Scientist: The target is an archaeal type IV pilin N-terminal domain-containing protein from candidate division MSBL1, possibly just one domain of it. The site centres on the end of a helix, a loop and the following strand.

Target sequence: MDEGGWLTGFLTSKLGVALTAISLIGASIAMYGSFERTVQGEQLNAVADSTAAAFHTVCSLPGRVHLRRELPSIDQSYTITISGSYESYQTIRILVAGRENVSRTLFIEEKVNGGDFDIERKGPRKIRITKSSQILVEVI

Starting minibinder, 76 residues: SYYPDELDVEGNLTEEEIQKLFRFLEDNRDKPVIFRGKLITAGELLEYLKENYEEMYDPEMAKYVVNLVYKLMVKQ

This is the structural model for those sequences.
């Protein structure tokens, strides 16, 4: 084995360690970014699911009800949009728009006194849902 | 996740609303509820309410039963 081959193998080994370290750092940065994005998506899903569950509860309960719910606190800014459309049944669309968008669509199979509404709120903290002669929604 | 709700039930239930509540209890008859401090099933609660139907005209009893139904809904 000549000296040039031995020295090249040694330098390649040193370069191999450096590239491995750089690759591990890069993979760690990519994994952190992917983890952060997954967490952000789960936060927005929690808001959307809490909102959807509130509507399901109000519409499923018998009688005239008022529900007040605090939305989950999350560490990103977001806008909630809640639209309702009533034809033969109540449809409710929930859009939670932060660093990404999450949506839920509800079809209320129970017969209710429905309503048409279109609410948009940046930085929401609470939702109030009233079911009486119609469905009324307020986001605070 | 656990978010405290403030639930307020207005006024007395109509007959249609009482029947909707009974239908929910029947659909969930095997599930446990705590009624007046006793662990019973939703089916047993339903039978009690059918035998004591006049209690549903008391607004406080109606609110109490609706809140039991609410708890069944959110535990699912």

Colleague: The structures and binding effects here are all computed, not measured, and may be mistaken. Each step makes replacements in the template, meaning the best binder so far. At the start, the binder's first strand forms backbone hydrogen bonds with target R64, H66 and R68.

Scientist: In that strand, binder L7 rests against target L61 and L67. Can I order L7N without worrying about losing binding?

Colleague: No, predicted binding drops sharply, and no reliable pose emerges. Asparagine is short and polar, so it probably cannot reproduce leucine's fit against those two nonpolar side chains.

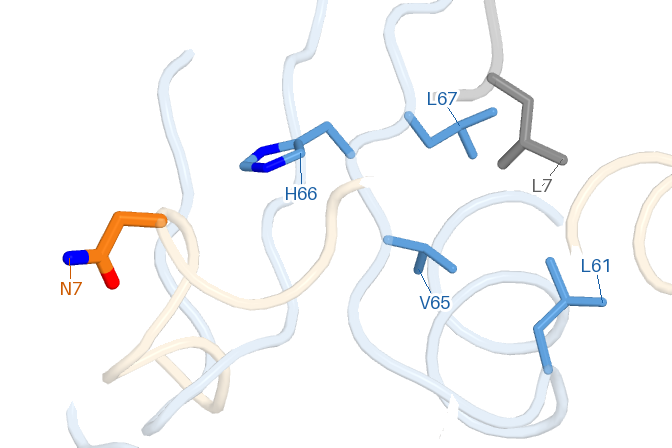
L7N overlaid on the earlier pose, with the old side chain gray, the new one orange, and target L61, V65, H66 and L67 blue. The close-ups each come from a single predicted structure, whose polar contacts are dashed; a bond that most other predictions lack is treated as absent in the text.

Scientist: L7Q+V69A changes the same leucine, plus binder V69, which grazes target L61 from the fourth strand. True or false: this would boost affinity.

Colleague: False; predicted affinity goes far down. The binder has no dependable placement. Glutamine may spoil the leucine's fit as asparagine seems to, though the alanine could contribute.

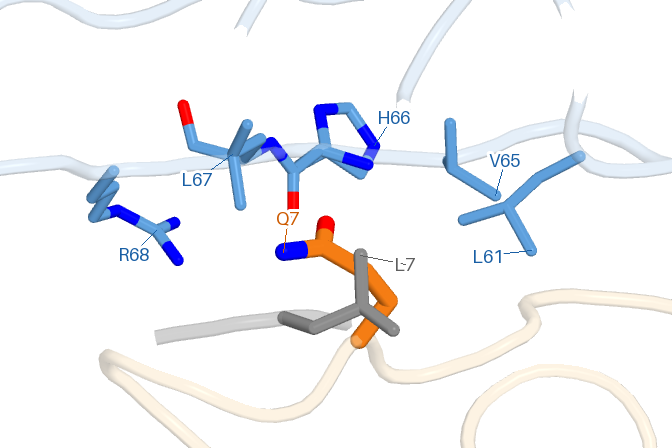
L7Q overlaid on the earlier pose, near target L61, V65, H66, L67 and R68.

Scientist: Binder D8 and E10 pair with the backbones of target H66 and R64, and E10 also leans on R64. How does binding shift, if at all, with D8E+E10A?

Colleague: It is predicted to shift upward, and this becomes the template. Both backbone bonds persist, A10 still contacts target R64, and E8 now lies against target H66. Glutamate's extra reach may help, but neither replacement is tested alone.

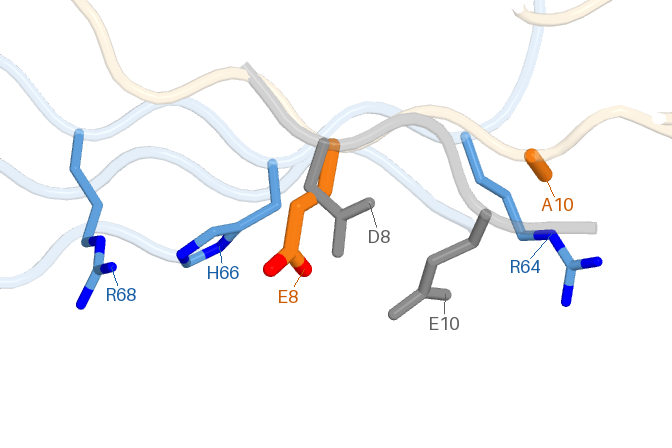
D8E+E10A with target R64, H66 and R68.

Scientist: Binder V69 brushes target L61, while M73, in the same strand, sits against target T57, S60 and L61. Is V69S+M73P safe to order?

Colleague: No, binding is expected to fall steeply, with no trustworthy pose. Proline lacks a backbone amide hydrogen and may distort the strand, although I can't separate its effect from the serine's.

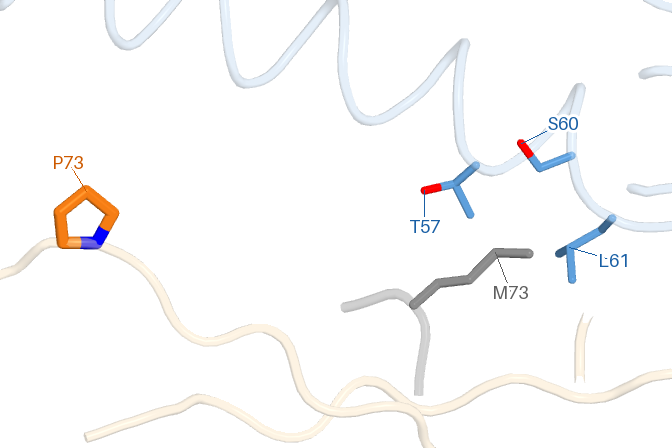
M73P overlaid on the earlier pose, beside target T57, S60 and L61.

Scientist: Binder L7 meets target L61 and L67, and binder Y70, in the fourth strand, meets target T57 and L61. True or false: L7I+Y70F would raise affinity.

Colleague: False; computed affinity is much lower, and the binder's placement becomes uncertain. Both replacements look conservative, but isoleucine branches closer to the backbone and phenylalanine lacks tyrosine's hydroxyl. Either could upset the fit.

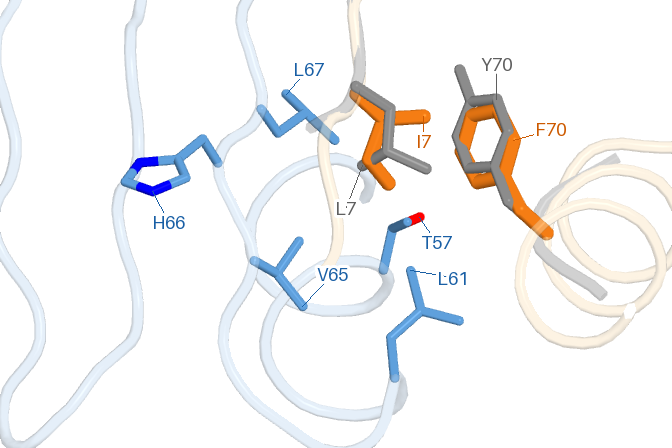
L7I+Y70F with target T57, L61, V65, H66 and L67.

Scientist: Binder A62 sits in a loop with no lasting target contact. Could you tell me how binding shifts with A62G?

Colleague: It shifts strongly upward in the prediction, giving a new template. G62 makes no lasting contact either, but binder L7 gains target V65, N12 makes a backbone hydrogen bond to target R64, and E17 trades its contacts with target P62 and G63 for a salt bridge to that arginine. Glycine's backbone freedom may let the binder settle differently.

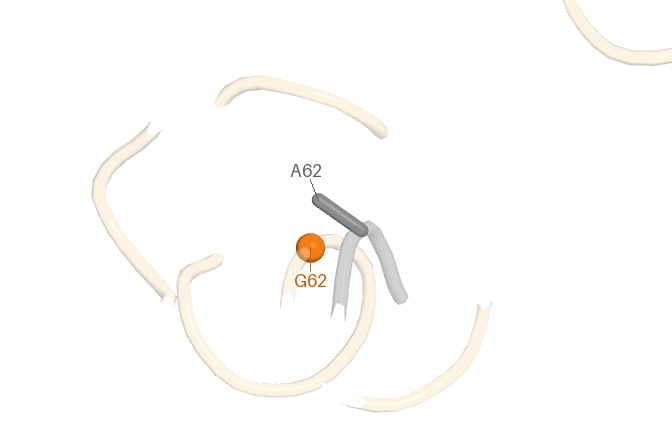
A62G, with no target residue close enough to draw.

Scientist: Binder L7 now nestles against target L61, V65 and L67, while L13, further along its strand, skims target G63 and R64. Can I order L7R+L13K without losing binding?

Colleague: No, a large loss is predicted, without a credible pose. A long, charged arginine probably fits poorly in the nonpolar patch that leucine occupies, and the lysine may add to the cost.

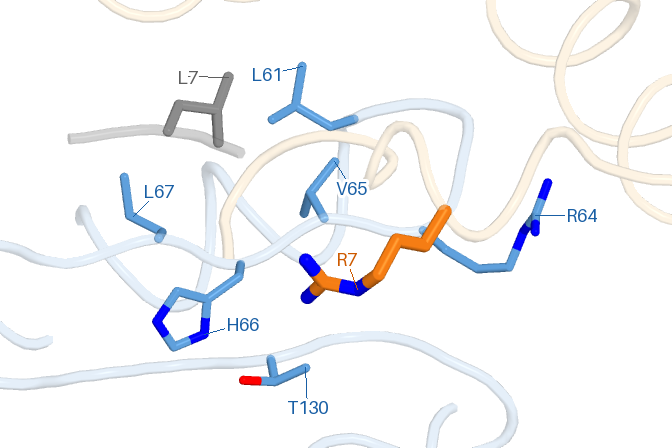
L7R overlaid on the earlier pose, among target residues including L61, V65 and L67.

Scientist: Take L7I alone, at that same patch of target L61, V65 and L67. True or false: it would boost affinity.

Colleague: False; modelled affinity falls a long way. I7 only grazes target L61 and H66. Being hydrophobic is apparently not enough, and this pose seems to need leucine's shape.

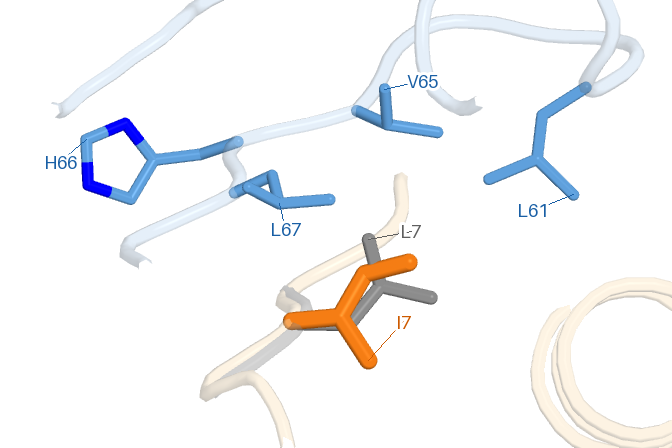
L7I with target L61, V65, H66 and L67.

Scientist: K20, in the binder's first helix, hydrogen-bonds to the backbone of target C59 and contacts target P62, with the like charge of target K131 nearby. How does binding move with K20E?

Colleague: Predicted binding moves downward. E20 keeps the proline contact but loses the hydrogen bond. Lysine can donate to a backbone carbonyl and glutamate cannot, which probably outweighs any relief from repulsion.

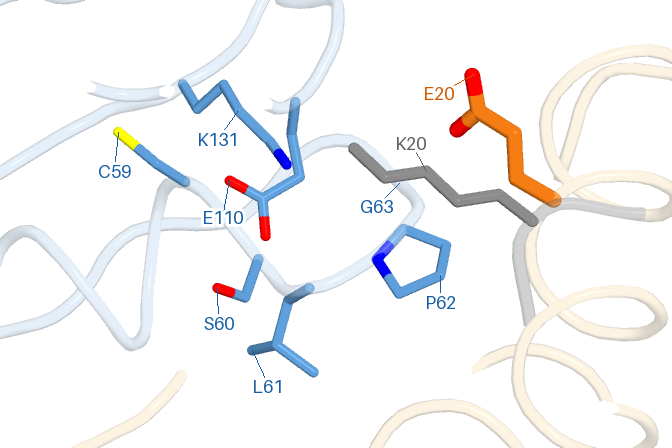
K20E with target residues including C59, P62, E110 and K131.

Scientist: Binder A10 pairs with the backbone of target R64 and rests against that residue. Can I order A10Y without worry?

Colleague: No, binding is expected to drop greatly. Y10 keeps both interactions, but binder L7 loses target V65, E8 stops packing against target H66, and N12 loses its bond to target R64. Accommodating the ring in this pose may disturb its neighbours.

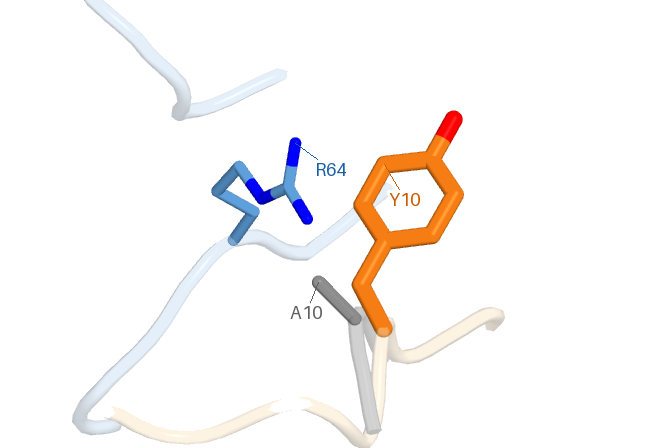
A10Y beside target R64, with the old binder overlaid on the new pose.

Scientist: In the binder's fourth strand, V69 now presses on target L61 and P62, and V74 just reaches target T57. True or false: V69R+V74Q would increase affinity.

Colleague: True, predicted affinity goes up, and this becomes the template. Binder R69 has no stable target contact, and Q74 only brushes target T57 and R69. The pose shifts, however: binder V9 gains target L61 and P62, and binder L13 also gains that proline. Meanwhile binder L7 leaves target L61 and V65, and E8 no longer packs against target H66. The new seating may explain the gain, but neither replacement can take sole credit.

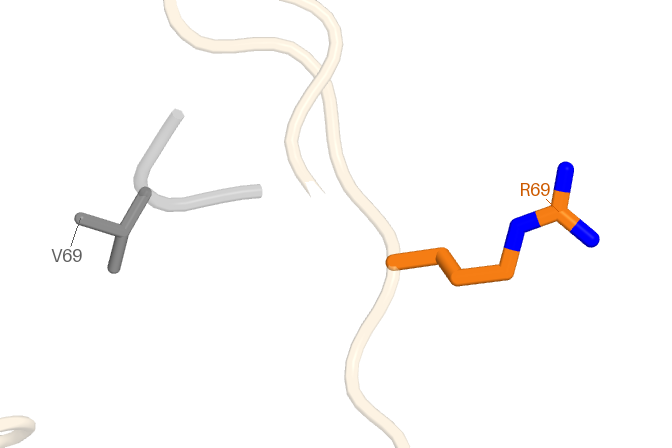
V69R, with the old binder overlaid on the new pose and no target residue near enough to draw.

Scientist: Binder L7 now lies against target T57 and L67, and binder M73 has no persistent contact. How does binding shift, if at all, with L7I+M73A?

Colleague: It hardly shifts in the prediction, so the template stays. I7 keeps only target L67, and A73 stays off the target. Leucine's shape may matter less now that binder V9 covers target L61.

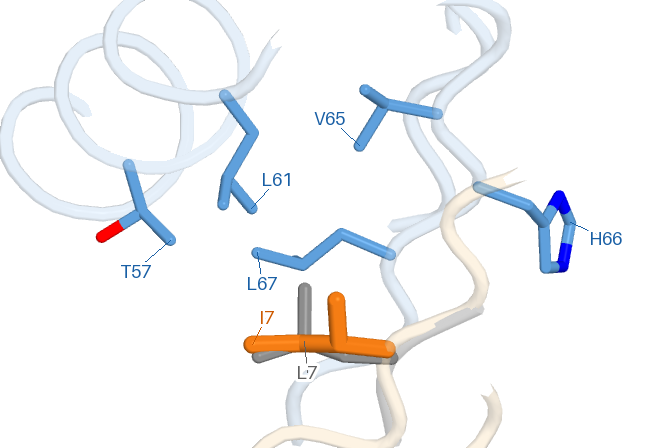
L7I with target T57, L61, V65, H66 and L67.

Scientist: G43, in the binder's second helix, doesn't consistently touch the target. Can I order G43K without losing binding?

Colleague: Yes, predicted binding holds about steady, though the template is unchanged. The lysine doesn't engage the target either, which probably explains the indifference.

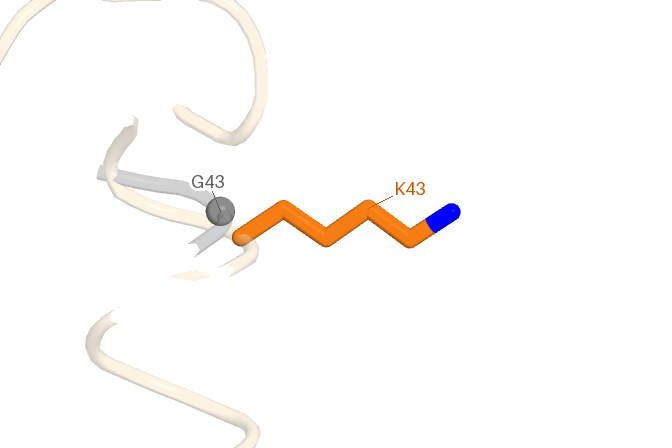
G43K, with no target residue within drawing range.

Scientist: Consider L7I alone on this template, where the leucine contacts target T57 and L67. True or false: it would improve affinity.

Colleague: False; computed affinity stays roughly level, and leucine is kept. I7 again retains target L67. So the tolerance doesn't require M73A, and the contrast with the earlier steep loss probably reflects the changed pose.

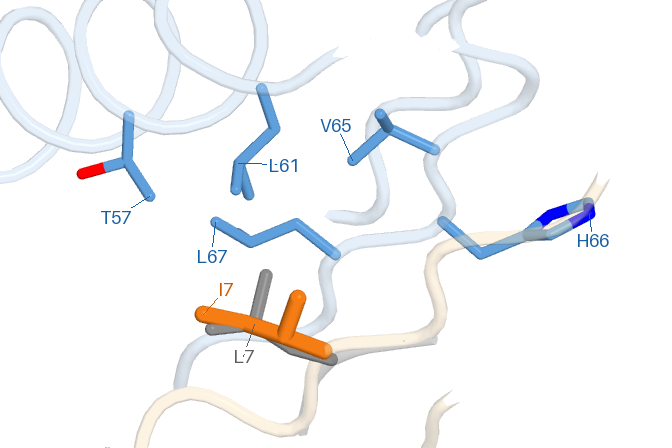
L7I near target T57, L61, V65, H66 and L67.

Scientist: Binder Q19, in the first helix, and binder V65, in the fourth strand, have no regular target contacts. What happens to binding with Q19E+V65D?

Colleague: Essentially no shift is predicted, and the template stands. Neither acidic residue finds a steady target partner, so the added charge seems to offer little.

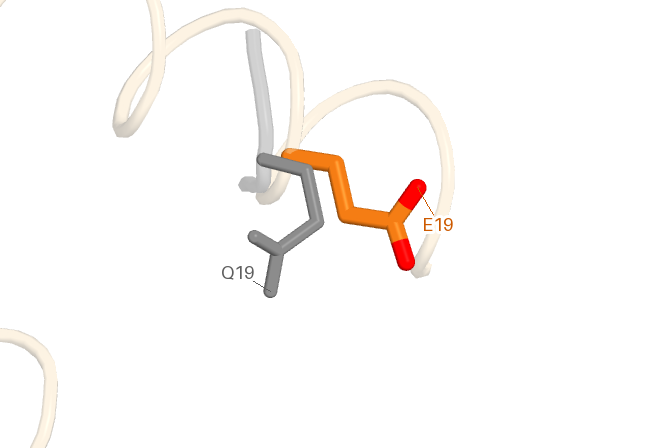
Q19E, with no target residue close enough to show.

Scientist: In the first strand, binder Y3 lightly touches target E70 and P72, and A10 keeps its backbone bond to target R64. Can I order Y3L+A10Y without worrying about binding?

Colleague: Yes, binding is expected to hold about level, though the pair isn't carried forward. L3 grazes target E70, L71 and P72, while Y10 keeps the backbone bond and adds packing against target R64. The shifted pose may leave room for tyrosine, but compensation by Y3L is also possible.

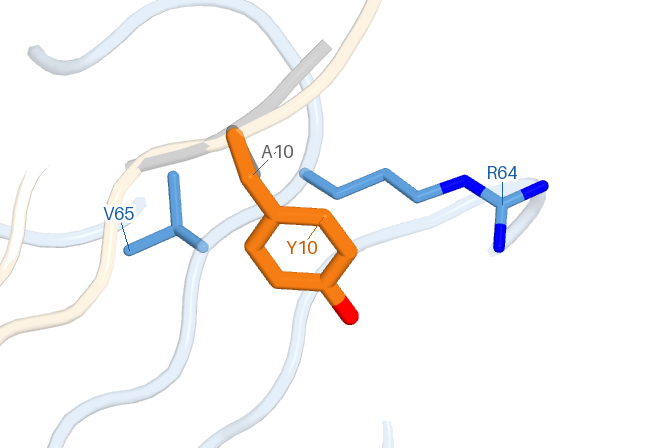
A10Y with target R64 and V65.

Scientist: Which design comes out best overall?

Colleague: The one carrying D8E+E10A+A62G+V69R+V74Q. Its predicted binding is far better than the starting design's, and its interface is modelled with confidence.

Its sequence: SYYPDELEVAGNLTEEEIQKLFRFLEDNRDKPVIFRGKLITAGELLEYLKENYEEMYDPEMGKYVVNLRYKLMQKQ

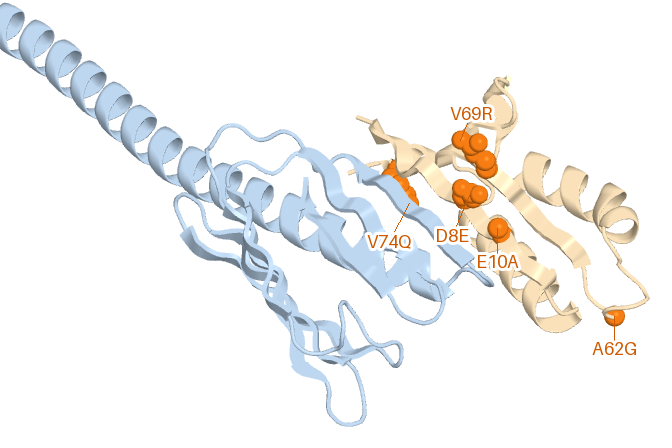
The whole final complex, with the target pale blue, the binder pale orange, and side chains that differ from the start as orange spheres.

Scientist: So what does this target want from a binder?

Colleague: The predictions favor a strand that pairs with the target's own: binder E6, E8 and A10 bond to the backbones of target R68, H66 and R64. Acidic side chains reinforce it, with binder D5 and E6 forming salt bridges to target R69 and R68.

They also favor nonpolar cover around target L61 and P62, supplied by binder V9, L13, L21 and F24, and a hydrogen-bond donor like binder K20 for the backbone of target C59. Leucine is the safest choice at binder position 7, against target L67. Binder G62 and the R69 and Q74 pair are favored too, apparently through their effect on the pose.

They argue against polar or charged residues at binder position 7, glutamate at 20 and, less certainly, proline at 73. Isoleucine at 7 and tyrosine at 10 are very costly in one setting and tolerated in another, so judge each against the pose of the template at hand.